# Designing an antibody Fv against thioredoxin

The target is bacterial thioredoxin: MSDKAVELNDDNFEESIKSGKVVLVDFWAEWCGPCKMLTPIIDELAKDFEGKAIISKVNVDNSPNIAQKYSIRSIPSILFFKDGNVEEQMVGVVPKEEITKTINDLM

The starting Fv, numbered sequentially along each chain: VH: QVQLQQPGAELVQPGTSVRLSCKASGYTFTYSFIHWVKQRPGQGLEWIGEINTGNGNTNYNEKFKTKATLTVDKSSSTAYMQLSSLTSEDSAVYYCTRQELYYGYLQYWGQGTLVTVSA VL: DIQMTQSPASLSASVGETVTITCRASGNIYGMLAWYQQKQGKSPQLLVYNADELEDGVPSRFSGSESGTQYSLKINSLQPEDFGSYYCQHMGSLTLTFGSGTKLELK

Computed backbone of the complex, before any changes:
């Protein structure tokens, strides 16, 4: 099975963020250079947290209404959900260690 | 060609309100952010706030939360800023500027409106 | 909230000199910093975004760099059109902050 982040869109976003697990959402786009630097970090986290947290991504060009709903101003942006609520937000190419700590603190 | 048109000047009385306009053209107005920036004579740039032109959601610098109200009219592709309870401290140039969607910087700027609050 | 400490406040230099302007962020901003030039009586114009990427049409004598939380704008071989004010800017998750500005004047 894939050790990569789950792709979220209009069809599965609401169900995923209300799953009862901590859900990380990486907001990105194909044209975004810094987003590509963050991708390997997010994929490692998907492997590390398999079965423990949902590590996911939203392409802002493909799902603009989700990005608008959460007022995504710039990318990459990482939102951390618990029980459907945003608990934390980070902007930019954040080191893996900081993201890992935040997921663990919210679990 | 992206353009943000602002009136050049407004002369206003203390204690009144003024509504500044920012007419956008040359791009799709929705799914965008318009920011407003204050610059007093000889001083630096101060961010006032932003408005999401697609849904009308706003986010303000705490300093300006009771001074400024941001709105949009989608049908005319115009952003507005109302400044209330004007004092001499409000005399400044006010810029509107468009954030390219999802970029963390301000690429397109209006020419600014000089607001003078008469003493 | 991230604060930006810009220095120097003013700088006198001659045509042909090389100058450096700095902004120090109060916390990690992960390269999410822009530089603007403002000539007297004009609107600001974007020079650099993402710390070190030049906007189209900006001469290569301009460069941006990042070291930890310190960001620098370097102008090699100043030209007459480079005199004016310079501002850094950071866009956080809920805020947008400008540095206090640097006025670059002809000596």
């Amino acid at each position: 099975m894939s050790d990569k982040a789950v792709e979220l869109n209009d069809d599965n976003f609401e169900e995923s963020i209300k799953s009862g697990k901590v859900v990380l959402v990486d907001f990105w786009a194909e044209w975004c250079g810094p987003c590509k630097m963050l991708t390997p970090i997010i994929d490692e986290l998907a492997k590390d947290f398999e079965g423990k947290a949902i590590i996911s991504k939203v392409n802002v060009d493909n799902s603009p209404n989700i990005a608008q709903k959460y007022s995504i101003r710039s990318i990459p942006s990482i939102l951390f959900f618990k029980d459907g609520n945003v608990e934390e937000q980070m902007v930019g190419v954040v080191p893996k260690e900081e993201i890992t700590k935040t997921i663990n603190d919210l679990m | 060609q992206v353009q943000l048109q602002q009136p050049g000047a407004e002369l206003v009385q203390p204690g009144t309100s003024v509504r500044l306009s920012c007419k956008a053209s040359g791009y799709t107005f929705t799914y965008s952010f318009i920011h407003w920036v204050k610059q007093r004579p000889g001083q630096g740039l101060e961010w006032i706030g932003e408005i999401n032109t697609g849904n009308g959601n706003t986010n303000y610098n705490e300093k300006f939360k009771t001074k400024a109200t941001l709105t949009v009219d989608k049908s005319s592709s115009t952003a507005y800023m109302q400044l209330s309870s004007l004092t001499s401290e409000d005399s400044a140039v006010y810029y509107c500027t468009r954030q390219e969607l999802y970029y963390g910087y301000l690429q397109y700027w209006g020419q600014g409106t000089l607001v003078t609050v008469s003493a | 909230d991230i604060q930006m400490t810009q220095s120097p406040a003013s700088l006198s230099a001659s045509v042909g000199e090389t100058v450096t302007i700095t902004c120090r962020a109060s916390g990690n901003i992960y390269g999410m910093l822009a530089w603007y030039q403002q000539k007297q009586g004009k609107s600001p114009q974007l020079l650099v975004y993402n710390a070190d990427e030049l906007e189209d049409g900006v001469p290569s004598r301009f460069s941006g760099s990042e070291s930890g939380t310190q960001y620098s704008l370097k102008i090699n071989s100043l030209q007459p059109e480079d005199f004016g004010s310079y501002y850094c800017q950071h866009m956080g998750s809920l805020t947008l902050t400008f540095g206090s500005g640097t006025k670059l004047e002809l000596k």

All structures and binding effects here are computed estimates that only experiments could confirm.

## The loops around target R73

We begin with heavy-chain F33Y+G54R and light-chain M91E+S93D. F33 and M91 lie against target R73, G54 grazes target Q68, and S93 meets target Q89 and hydrogen-bonds to R73 through backbone. The mutant ranks far lower than its parent, the best design so far. It has no reliable modelled pose, so we cannot single out a cause.

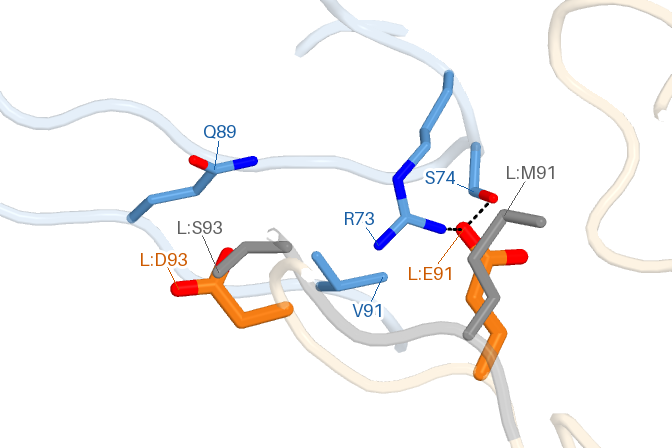
Light-chain M91E+S93D near target R73, S74, Q89 and V91, with old side chains gray, new ones orange and target residues blue. Here and below, any dashes link polar atoms that lie close in one sampled model; the text follows the consensus of the predictions, so the two can differ.

Now take heavy-chain Y102W with light-chain G92W+L94E. Y102 nestles among target W31, V60, A67, I72 and I75, while G92 makes a backbone hydrogen bond to target R73 and L94 brushes it. Predicted affinity decreases sharply, and the pose is uncertain. Either tryptophan may be too bulky for its site.

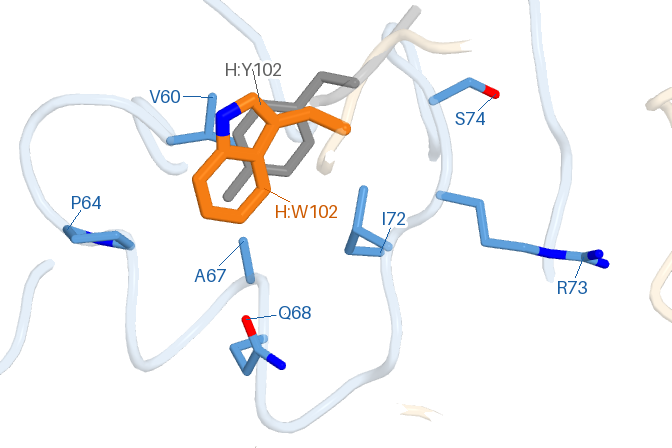
Heavy-chain Y102W near target V60, A67, I72 and R73.

Heavy-chain G54N+N57Q comes with light-chain M91Y. G54 and N57 skim target Q68 and S71 respectively, and M91 rests on target R73. The ranking is essentially unchanged, and the parent stays. Q57 hydrogen-bonds to S71, but Y91 only grazes target V91, and light-chain Y30 loses much of its packing. Gains and losses may cancel.

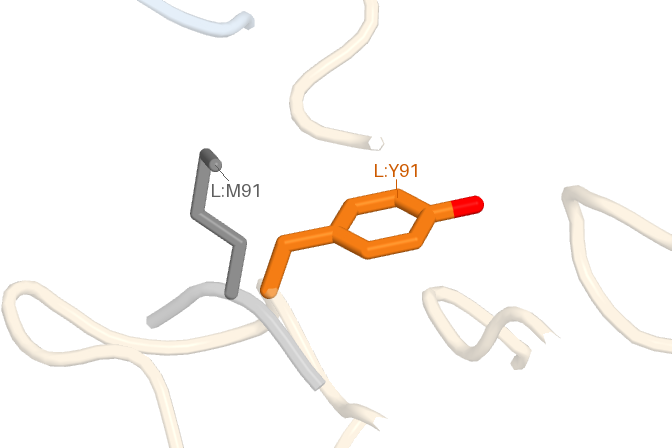
Light-chain M91Y, with the old binder overlaid on the new pose and no target residue close enough to draw.

Light-chain L94N changes a leucine that only just reaches target R73. This mutant ranks higher and becomes the parent. The asparagine contact is equally faint, so contacts do not explain the gain.

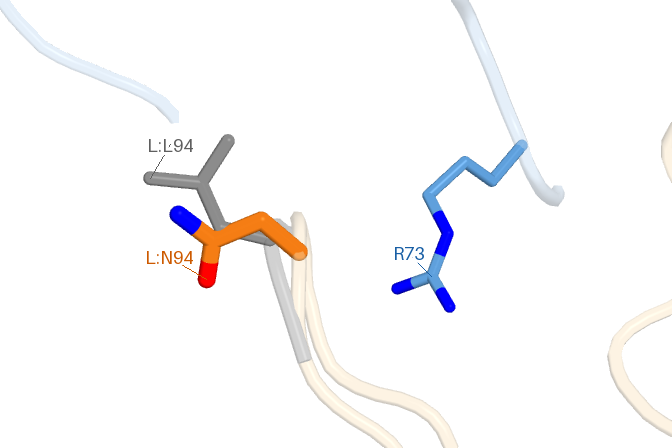
Light-chain L94N beside target R73.

Next is heavy-chain Y103R+G104N with light-chain M91E+N94K. Y103 leans on target W31, G104 skims target S74, M91 lies against target R73, and N94 brushes it. The mutant outperforms its parent in silico, and we carry all its changes forward.

E91 now forms a salt bridge with R73 and a hydrogen bond to S74. N104 bonds to the backbone of target I75, and R103 still leans on W31. These polar pairings plausibly outweigh the backbone bonds lost elsewhere. Notice that M91E was also in our first mutant, so it guarantees nothing by itself.

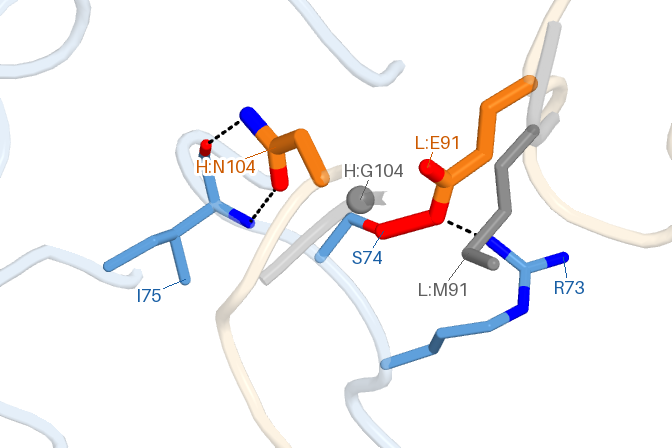
Light-chain M91E and heavy-chain G104N with target R73, S74 and I75.

## Target G92 to P95 and the neighbouring contacts

Consider heavy-chain N52L+G54Q with light-chain Y30F+E91F. N52 hydrogen-bonds to target S71, G54 grazes target Q68, and E91 pairs with target R73 and S74. Y30 covers target G92 to P95, bonding to the V93 backbone and to E98. The combination is predicted to impair binding severely.

F30 shifts onto target M37 and V93, without the E98 bond. L52 merely packs against S71, and F91 cannot form a salt bridge. Giving up these polar partners is the likely cost.

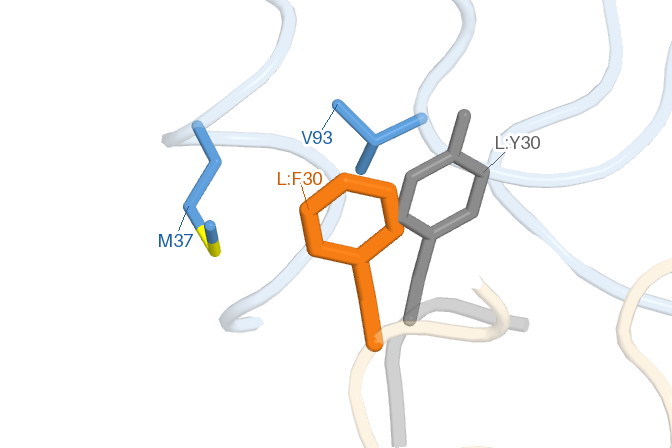
Light-chain Y30F with target M37 and V93, the old binder overlaid on the new pose.

Heavy-chain H35Y+Q99E is paired with light-chain Y30I+M32H. H35 brushes target R73, while Q99 packs against it and bonds to target S74. Y30 and M32 together cover target V91 to P95. This one ranks much worse, with no dependable pose. Disturbing both residues over that largely nonpolar stretch may contribute.

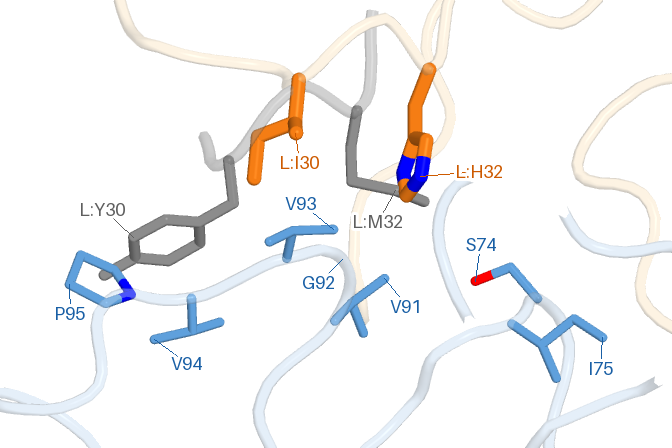
Light-chain Y30I+M32H near target V91, G92, V93, V94 and P95.

## Target R73, S74 and their flanks

We turn to heavy-chain Q99F+Q107K with light-chain S93G. Q99 contacts target R73 and S74, Q107 has no lasting target contact, and S93 engages R73 and target Q89. Predicted affinity increases, making this the new parent.

F99 packs against R73 and S74, and heavy-chain L101 and Y102 also close onto R73. G93 makes only faint contacts, and K107 stays clear of the target. Tighter enclosure of the arginine is a reasonable explanation, though no change is tested alone.

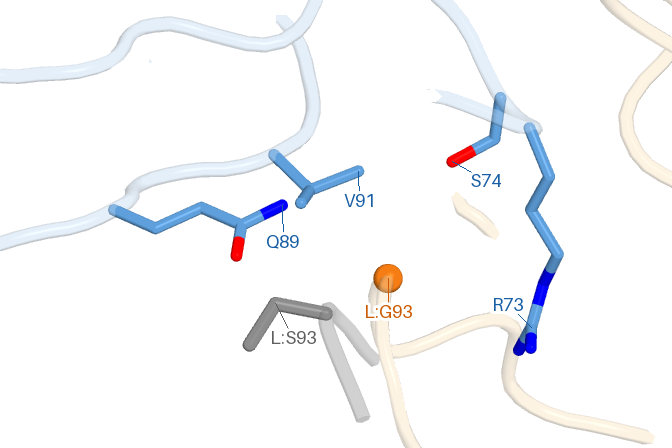
Light-chain S93G near target R73, S74, Q89 and V91.

What about heavy-chain F33W with light-chain N50Y+K94R+T95L? F33 sits against target S71 and R73, and N50 against target P34. K94 skims R73 and target Q89, and T95 makes a backbone hydrogen bond to R73. The mutant underperforms heavily in silico. Y50 gains a bond to the target I75 backbone, but W33 no longer packs on S71 and L95 loses steady contact. The fit around R73 may be disturbed.

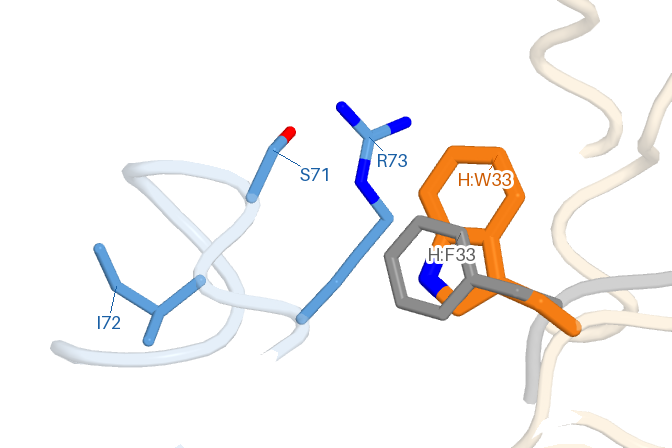
Heavy-chain F33W with target S71, I72 and R73.

Heavy-chain Y31L+E50W joins light-chain E91Q. Y31 rests on target Q68, both glutamates form salt bridges with target R73, and E91 also bonds to target S74. The ranking falls a long way, and no trustworthy pose emerges. Removing both negative charges beside the arginine is a likely contributor.

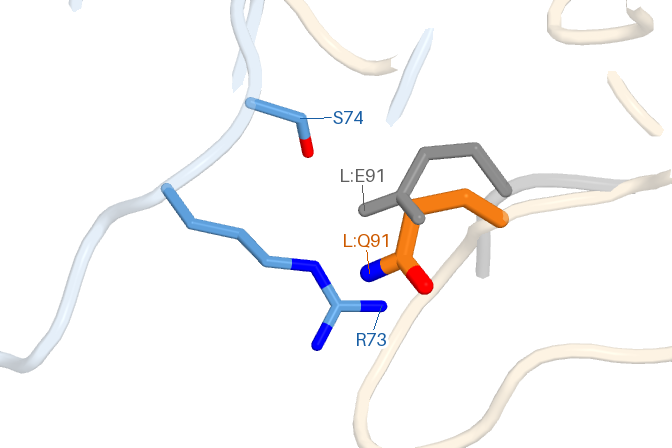
Light-chain E91Q near target R73 and S74, with the mutant overlaid on the parent's pose.

Here is heavy-chain F99N with light-chain G93K+K94F. F99 packs against target R73 and S74, while G93 and K94 lightly touch R73 and target Q89. Binding is predicted to be greatly impaired. K93 finds a salt bridge with target E88, but N99 hardly reaches R73, and heavy-chain L101 and Y102 lose their hold on it. The new charge pair apparently cannot make up for the looser enclosure.

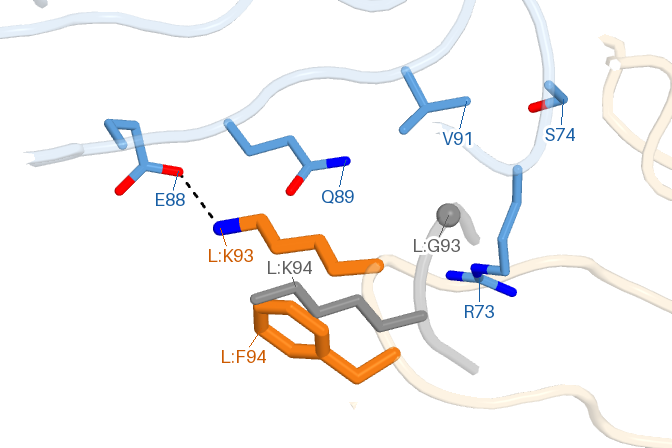
Light-chain G93K+K94F with target R73, E88 and Q89.

Now combine heavy-chain F33V+F99L+N104D with light-chain Y30A. Both phenylalanines flank target R73, N104 bonds to the target I75 backbone, and Y30 spans target G92 to P95. The mutant ranks far below the parent and has no clear pose. Replacing these rings with smaller side chains probably removes useful packing.

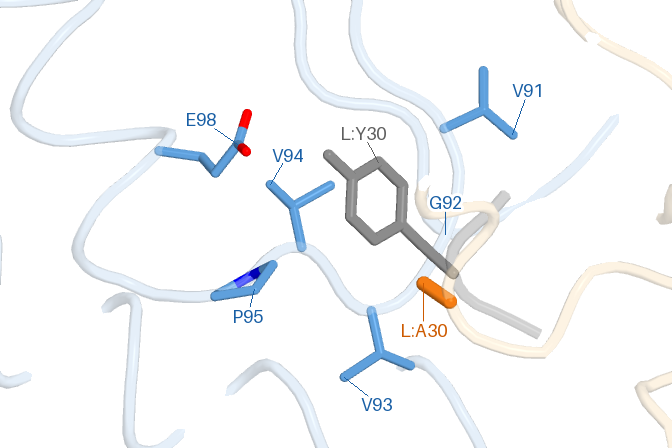
Light-chain Y30A near target G92 to P95 and E98, with the mutant overlaid on the parent's pose.

In heavy-chain Y31F+N57Y+F99R+L101I, the original Y31 meets target Q68, N57 grazes target S71, and F99 and L101 press on target R73. We see a large decrease in predicted affinity and an unresolved pose. An arginine at 99 could repel R73, though the other changes may matter too.

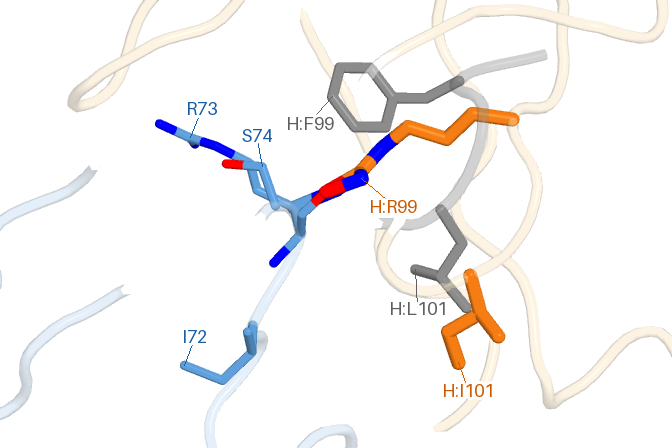
Heavy-chain F99R+L101I near target I72, R73 and S74.

Heavy-chain N52T+F99W comes with light-chain L96I. N52 skims target S71, F99 lies against target R73 and S74, and L96 brushes R73. The mutant ranks lower. W99 still packs on R73 and adds a bond to its backbone, but neither it nor light-chain E91 packs against S74 any longer. The larger ring may fit less neatly.

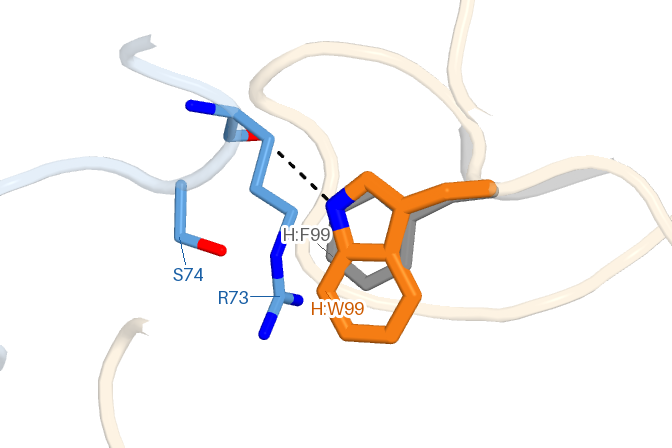
Heavy-chain F99W with target R73 and S74.

Take heavy-chain F33Y+F99S with light-chain Y30M+G93Y. F33 and F99 border target R73, G93 lightly touches it, and Y30 covers target G92 to P95. In silico, this mutant underperforms by a wide margin and lacks a credible pose. Losing the rings at 99 and 30 could contribute, as could crowding at 93.

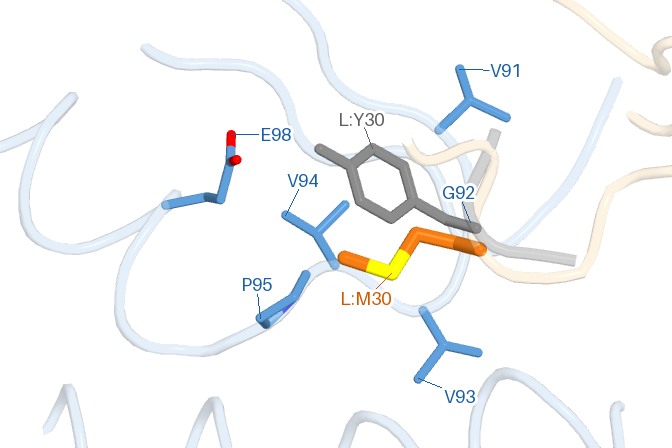
Light-chain Y30M near target G92 to P95 and E98, with the mutant overlaid on the parent's pose.

## The whole interface

The best design carries heavy-chain Q99F+Y103R+G104N+Q107K and light-chain M91E+S93G+L94K. It ranks far above the start, with a confidently predicted interface.

Its sequence is: VH: QVQLQQPGAELVQPGTSVRLSCKASGYTFTYSFIHWVKQRPGQGLEWIGEINTGNGNTNYNEKFKTKATLTVDKSSSTAYMQLSSLTSEDSAVYYCTRFELYRNYLKYWGQGTLVTVSA VL: DIQMTQSPASLSASVGETVTITCRASGNIYGMLAWYQQKQGKSPQLLVYNADELEDGVPSRFSGSESGTQYSLKINSLQPEDFGSYYCQHEGGKTLTFGSGTKLELK

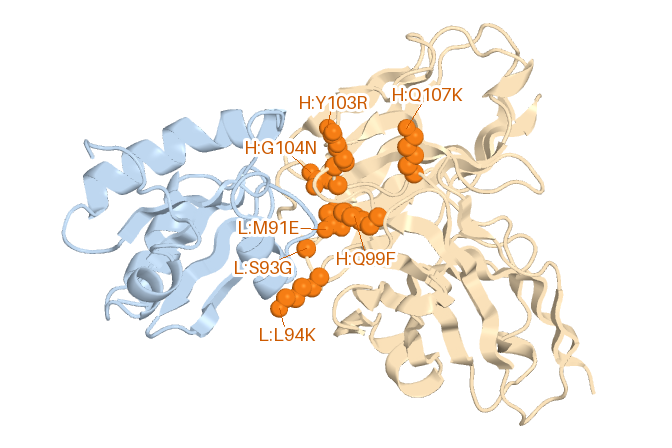
The final complex, with the target pale blue, the binder pale orange and side chains that differ from the start as orange spheres.

So what does thioredoxin want? The predictions favor surrounding target R73 with both charge and packing. Glutamates at heavy-chain 50 and light-chain 91 supply salt bridges, while heavy-chain F33, H35, F99 and L101 form the walls. Next door, light-chain E91 hydrogen-bonds to target S74, and heavy-chain N104 to the target I75 backbone.

They also favor tyrosines on the nonpolar patches. Heavy-chain Y102 sits among target W31, V60, I72 and I75. Light-chain Y30 covers target G92 to P95 and bonds to E98, with light-chain M32 alongside on target V91 and G92.

The predictions argue against removing the glutamates, replacing either tyrosine, or trading heavy-chain F33 and F99 for smaller, larger or charged side chains. These cautions come from combined changes, so each is an inference. Extra contacts elsewhere appear to be a poor trade for a looser fit around target R73 and S74.